Interviewer: The target is RNA 2',3'-cyclic phosphodiesterase from Neuptuniibacter, and the binder is a 68-residue minibinder.

Target sequence: MRLFLAIDIPDAIQDQVSELVCPELEQVRWISCQQLHITLVFIGEQPQHRLDEIIEATAETNFEPFPLKLSKIGHFKSGIIWLGVEESEPLKRLQKSLSHKIRSLGIELEQRKFIPHLTLGRCKQLTPEILSKVSTQGLGFETGFNVEAFQLKSSILKANGAEYVTEGEFLPD

Starting binder: RRLRFRLNLAYNRVAIAHGLDGPDDRKALLRHLRRFAKQGPKIEPLTDEEITEHFERTFFAAVAAEAQ

Backbone model:
Amino acid sequence: MRLFLAIDIPDAIQDQVSELVCPELEQVRWISCQQLHITLVFIGEQPQHRLDEIIEATAETNFEPFPLKLSKIGHFKSGIIWLGVEESEPLKRLQKSLSHKIRSLGIELEQRKFIPHLTLGRCKQLTPEILSKVSTQGLGFETGFNVEAFQLKSSILKANGAEYVTEGEFLPD
Amino acid sequence: RRLRFRLNLAYNRVAIAHGLDGPDDRKALLRHLRRFAKQGPKIEPLTDEEITEHFERTFFAAVAAEAQ
Repeated sequence: MRLFLAIDIPDAIQDQVSELVCPELEQVRWISCQQLHITLVFIGEQPQHRLDEIIEATAETNFEPFPLKLSKIGHFKSGIIWLGVEESEPLKRLQKSLSHKIRSLGIELEQRKFIPHLTLGRCKQLTPEILSKVSTQGLGFETGFNVEAFQLKSSILKANGAEYVTEGEFLPD
Repeated sequence: RRLRFRLNLAYNRVAIAHGLDGPDDRKALLRHLRRFAKQGPKIEPLTDEEITEHFERTFFAAVAAEAQ
């Protein structure tokens, strides 16, 4: 199972974020609204028999509900176009705690800096034209929601993109 | 074991037992999980098997009520 921990985007926020999609940019594979999320921890490939212990370790993480603000279009060199997440100390604490719990199971995690983001689409070749159009579409866009849960998800890679299954959901204290 | 873990155990057991693997099925189970979790003190003394049975029974009762 290819596993990750994420914050799913509420339906009302999905509708707002859908305004950032530029369907005329046919080179971009846009993420479906139902698949929008903010990744907390990429766990990677795990055997199915480890699922319960991953859920148990994750369930030991306490958190209180906290606000998030989403603004500013960005990209990664890999061809990911994203909506940024404004700095949030509660989000950083949650991510750090979850990473610690997963590492305590002997699971190796990436050492990269946590850069929270909402992936909007993927492109094999990001051109200045693509970046300019998406940035103009997103000019002055901001939205926000209260984080009331996070999820453990599995992914299946398909020819037309990833499909996700929620394997667990974690409510606040 | 934390109640959050035990609730996820019930969710997964019911999903497997009834072949509830589609996105809409999982969404419905998660809606029920959130409602079911509000009963915290009432369900905490139960065994994992009793929690799973109660979760299952109340889930299908809710699905039946929504269909009408």

What is the site like?

Designer: It is largely acidic, spanning a target helix around Ile55, a strand from Tyr164 to Phe170, and nearby loops. All structures and binding outcomes here are computed, not measured. Each variant changes the reference, meaning the best binder so far, and is compared with it.

Interviewer: Which way does binding move with R4K/R26L?

Designer: Sharply downward, by prediction. In the reference, Arg4 on binder helix 1 pairs with target Asp173, while Arg26 on helix 2 lies against target Val165. The variant has no reliable pose, and neither change can be blamed alone.

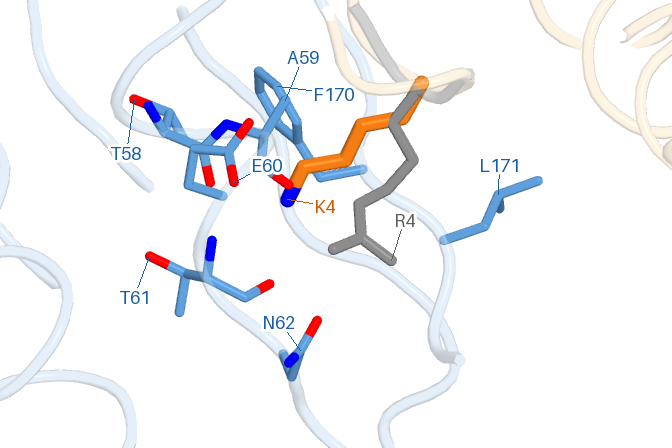
R4K overlaid on the reference pose near target Ala59 and Thr61, with the old side chain gray, the new orange and target residues blue. Each close-up shows one of several predicted models, with close polar atoms joined by dashes; a bond that most other predictions lack is treated as absent in the text.

Interviewer: What happens with R2S?

Designer: Binding likely drops steeply. Binder loop residue Arg2 forms salt bridges with target Glu60 and Asp173. Serine cannot, which may explain why no dependable pose emerges.

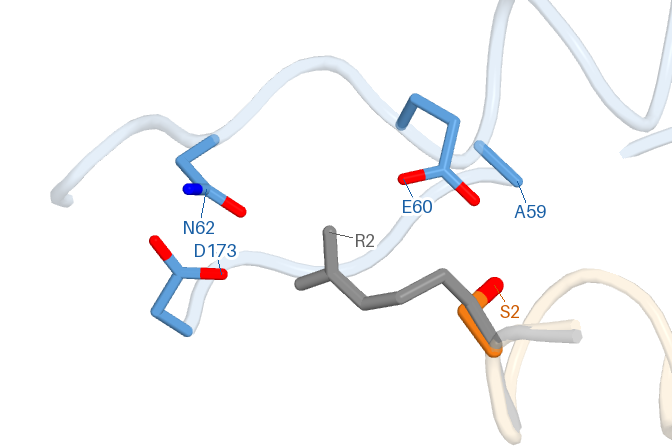
R2S overlaid on the reference pose near target Glu60 and Asp173.

Interviewer: Is binding better after R26Q?

Designer: No, it's predicted to be far worse. Besides touching target Val165, the arginine hydrogen-bonds to the Thr166 backbone. Glutamine could in principle do both, but its placement is uncertain.

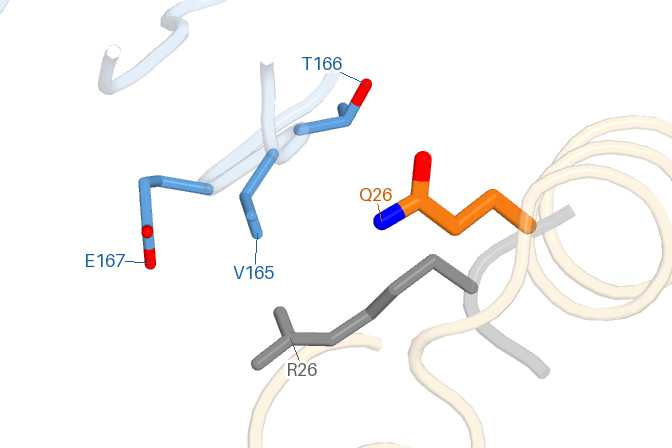
R26Q beside target Val165 and Thr166.

Interviewer: With L9Y/R26Q, does the binder hold on differently?

Designer: Yes, it's expected to lose much of its hold. Leu9 on binder helix 1 only grazes target Asp52. Tyrosine there fails to rescue R26Q, and the pose remains unresolved.

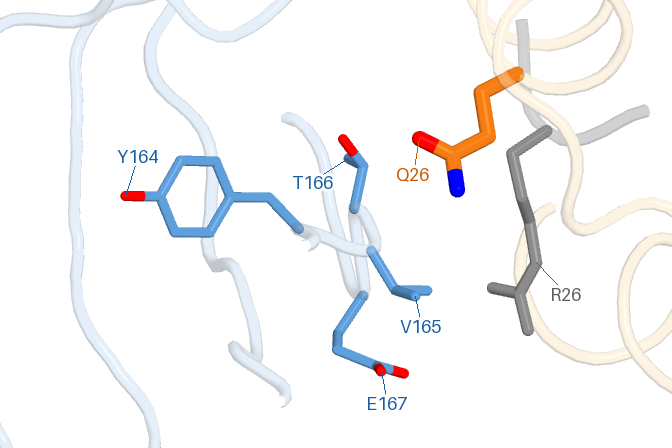
R26Q near target Tyr164 through Glu167.

Interviewer: Does R4K/R26Q make a better binder?

Designer: Yes, as modelled, and it becomes the reference. Lys4 keeps the salt bridge to target Asp173 and trades hydrogen bonds with Ala59 and Asn62 for one to the Leu171 backbone. Gln26 retains arginine's contacts. Since R26Q alone fares badly, lysine makes the difference in this pairing. Its failure alongside Leu26 suggests that position's hydrogen bond matters too.

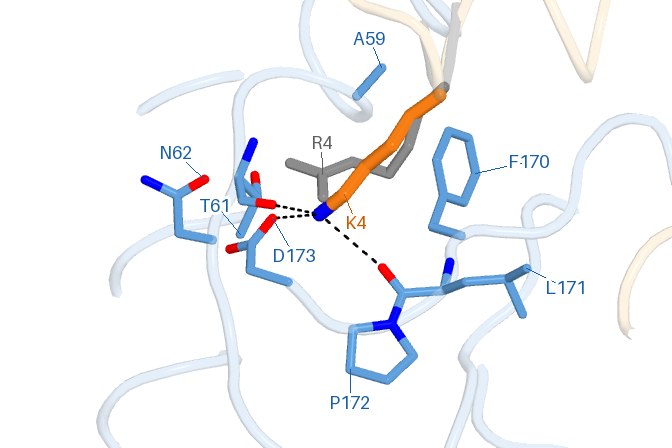
R4K among target Thr61, Leu171 and Asp173.

Interviewer: Does K27E reduce affinity?

Designer: Yes, predicted affinity falls greatly. Lys27 on binder helix 2 pairs with target Asp11. Glutamate would probably repel it, though there is no trustworthy pose to inspect.

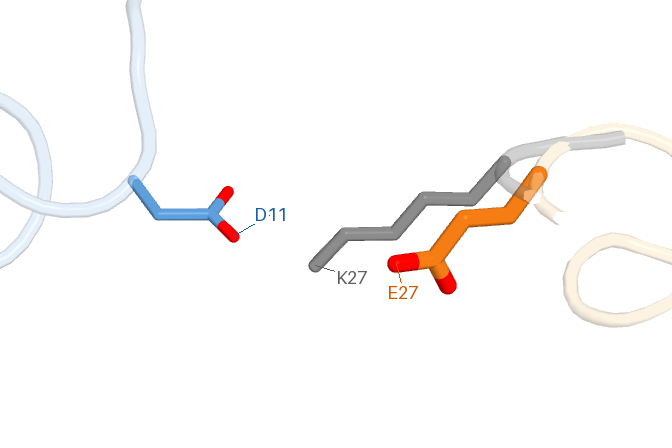
K27E near target Asp11.

Interviewer: In which direction does L30R take binding?

Designer: Far downward, as computed. Leu30 on binder helix 2 rests against target Thr166 and Glu169. Arginine adds salt bridges to target Asp8 and Glu169 but approaches the positive Lys153, and that repulsion may outweigh the gains.

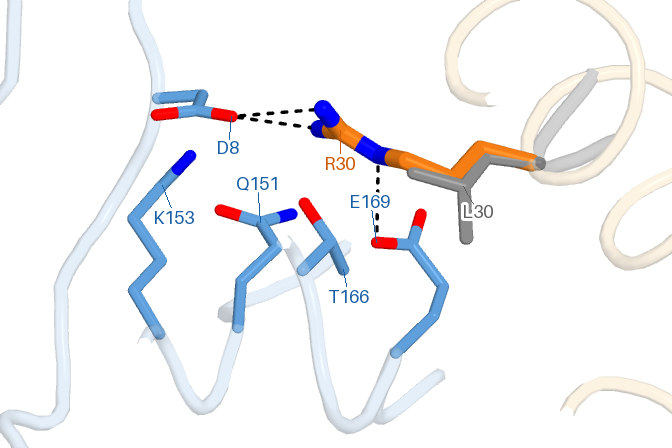
L30R among target Asp8, Lys153 and Glu169.

Interviewer: What does R34E do to binding?

Designer: It likely goes down a long way. Arg34 on binder helix 2 forms a salt bridge with target Glu169. The new pose is uncertain, but reversing the charge presumably sets two acids against each other.

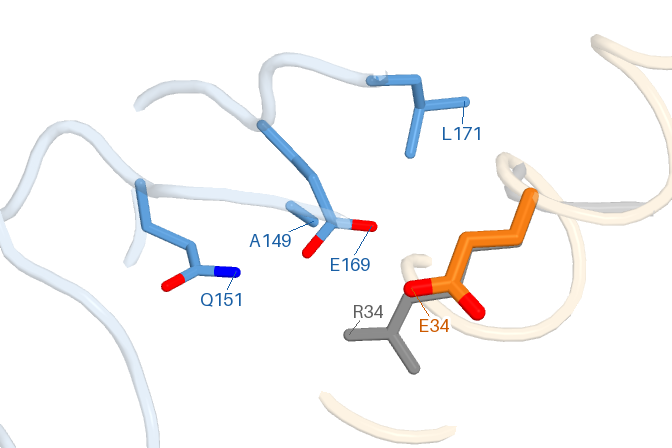
R34E overlaid on the reference pose near target Glu169 and Leu171.

Interviewer: Is binding better after Q26T, or not?

Designer: It's much worse in the prediction. Threonine only brushes target Thr166, giving up the backbone hydrogen bond and the packing against Val165. It is probably too short.

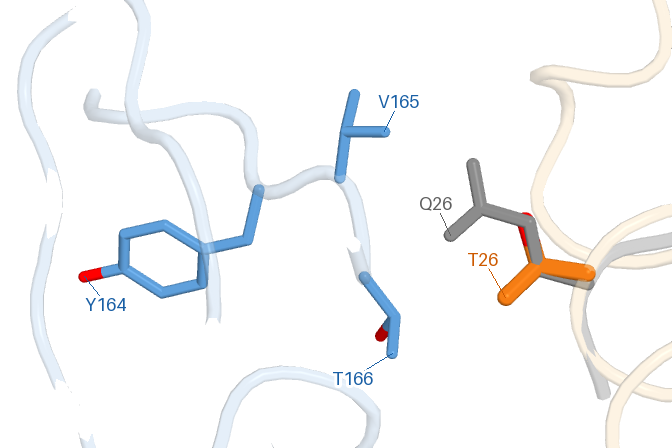
Q26T beside target Val165 and Thr166.

Interviewer: Does R2K/N12D alter the binder's hold?

Designer: Yes, the modelled hold is far weaker, with no convincing pose. Binder Arg2 has several polar contacts, and Asn12 on helix 1 bonds to the target's Glu167 backbone. Lysine offers fewer hydrogen bonds, and aspartate brings negative charge to an acidic patch. Either could be responsible.

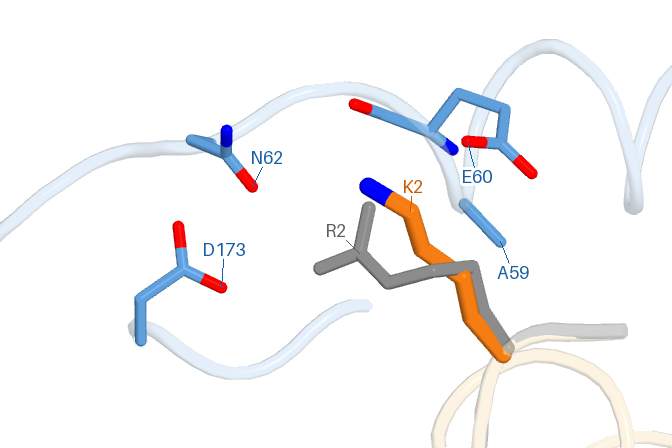
R2K overlaid on the reference pose near target Glu60, Asn62 and Asp173.

Interviewer: Does Y11F improve the binder?

Designer: Yes, by prediction, so it becomes the reference. This helix 1 position loses its hydrogen bond to the target's Thr166 backbone but settles against Thr166, Glu167 and Gly168. Binder Arg13 gains a salt bridge to target Asp52, while binder Lys27 loses its own. Closer packing may repay the lost bonds.

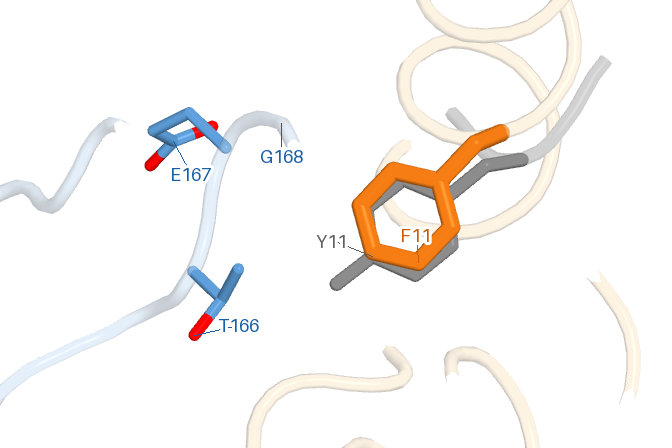
Y11F beside target Thr166, Glu167 and Gly168.

Interviewer: Does R2S/F11Y/L33F lower affinity?

Designer: No, expected affinity is about the same, and the reference stays. Ser2 loses contact with target Glu60 and Asn62, and Tyr11 regains its backbone bond. On binder helix 2, Phe33 covers target Glu169 and Leu171, whereas leucine hardly reaches Glu169. Gains and losses may cancel.

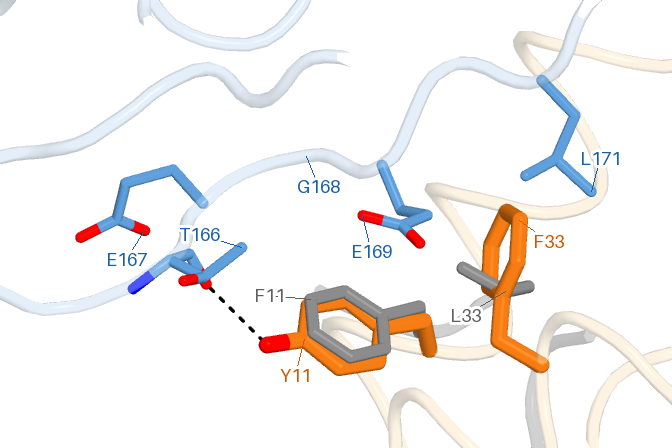
F11Y and L33F along target Thr166 through Glu169 and Leu171.

Interviewer: Which way does binding go with F11Y/N12R/L33F?

Designer: Upward, as computed, making this the reference. Arg12 gives up asparagine's hydrogen bonds to target Glu167, but lies along Ile55 and Glu167 and pairs with Asp52. Binder Tyr11 and Phe33 make the contacts just described, now with Arg2 retained. No single change can take the credit.

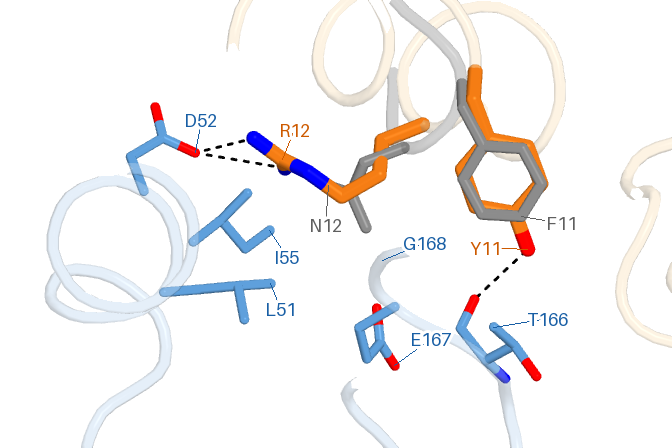
N12R and F11Y near target Asp52, Ile55 and Thr166.

Interviewer: What happens to binding with R12V?

Designer: It likely falls sharply. Valine only skims target Leu51, Ile55 and Glu167, and the Asp52 salt bridge disappears. Arginine's reach and charge both seem useful.

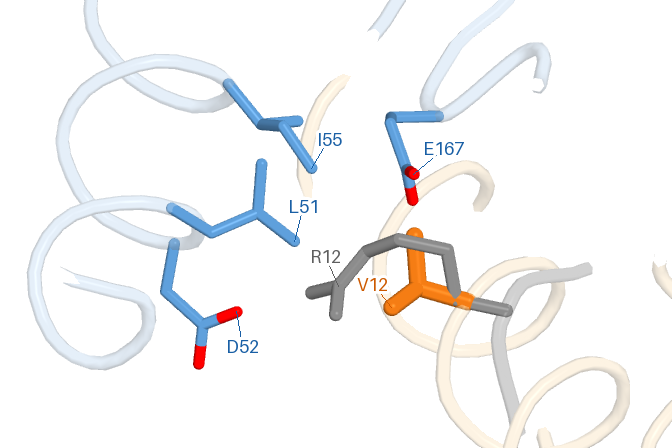
R12V near target Asp52, Ile55 and Glu167.

Interviewer: Is binding better after F5L/Q26L?

Designer: No, it's predicted to be far worse. On binder helix 1, Leu5 still meets target Ile55 and Glu56, as phenylalanine does. Leu26 keeps contact with target Val165 but loses backbone hydrogen bonds to Tyr164 and Thr166. That fits the earlier leucine result, although F5L may contribute.

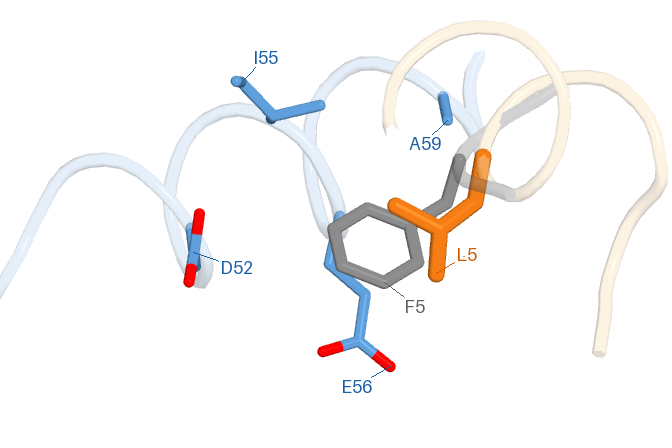
F5L beside target Ile55 and Glu56.

Interviewer: With F5A/R12K, is the hold any different?

Designer: Yes, it's expected to weaken. Ala5 no longer reaches target Ile55. Lys12 also leaves Ile55 and moves its salt bridge from target Asp52 to Glu167. Less cover on that hydrophobic residue may be the cost, but the two changes can't be separated.

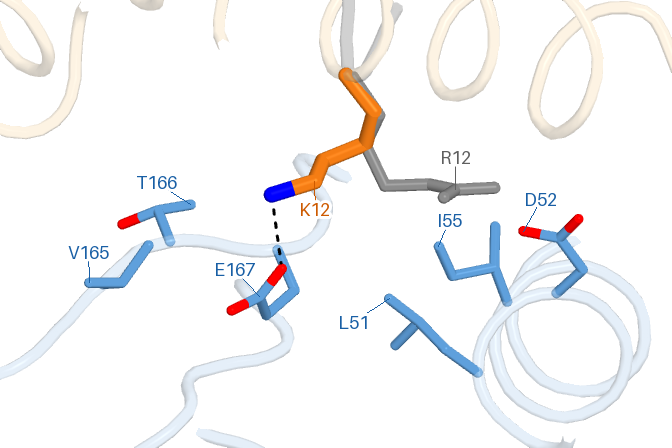
R12K near target Asp52, Ile55 and Glu167.

Interviewer: Does R12T reduce affinity?

Designer: Yes, computed affinity drops greatly. Threonine scarcely contacts target Ile55 and Glu167 and cannot form the Asp52 salt bridge. Like valine, it appears too short to replace arginine.

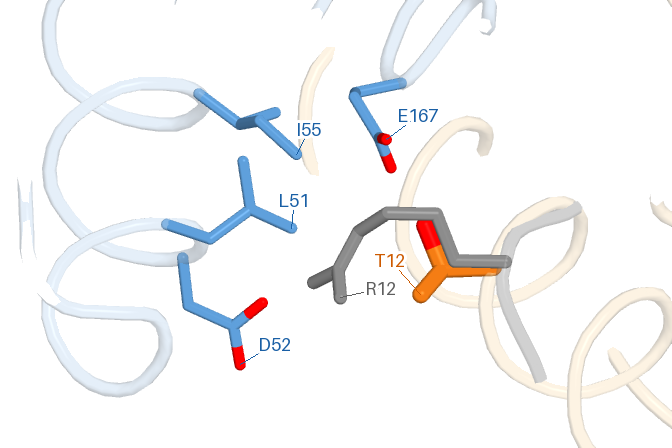
R12T near target Asp52, Ile55 and Glu167.

Interviewer: Which design is best overall?

Designer: The one carrying R4K/N12R/R26Q/L33F relative to the start. It is predicted to bind far better, with a confidently modelled interface.

Final binder: RRLKFRLNLAYRRVAIAHGLDGPDDQKALLRHFRRFAKQGPKIEPLTDEEITEHFERTFFAAVAAEAQ

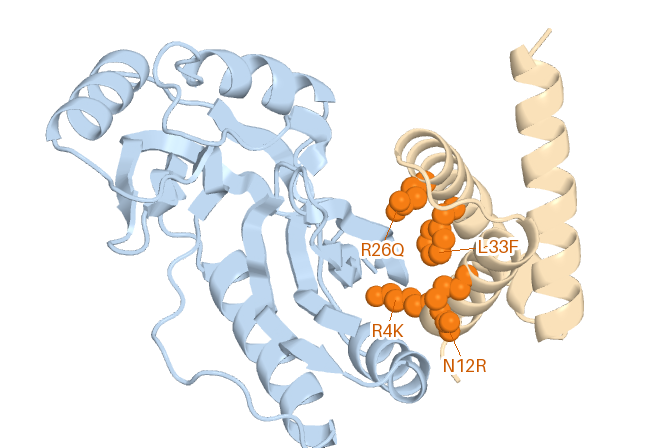
The final complex, with the target pale blue, the binder pale orange and side chains that differ from the start as orange spheres.

Interviewer: What does this target want from a binder?

Designer: The predictions favor positive side chains facing its acids: binder Arg2 and Lys4 at target Asp173, Arg12 at Asp52, Lys27 at Asp11, and Arg34 at Glu169. The best design also supplies hydrophobic packing, with binder Phe5 on target Ile55, Leu30 on Thr166 and Phe33 on Leu171, although neither phenylalanine is varied alone. Binder Asn8, Tyr11 and Gln26 hydrogen-bond to the target strand's backbone. Position 11 also accepts phenylalanine, and Gln26 is favored together with Lys4.

The predictions argue against acids at binder positions 27 and 34, short branched residues at 12 and 26, leucine at 26, and arginine at 30, beside the target's Lys153.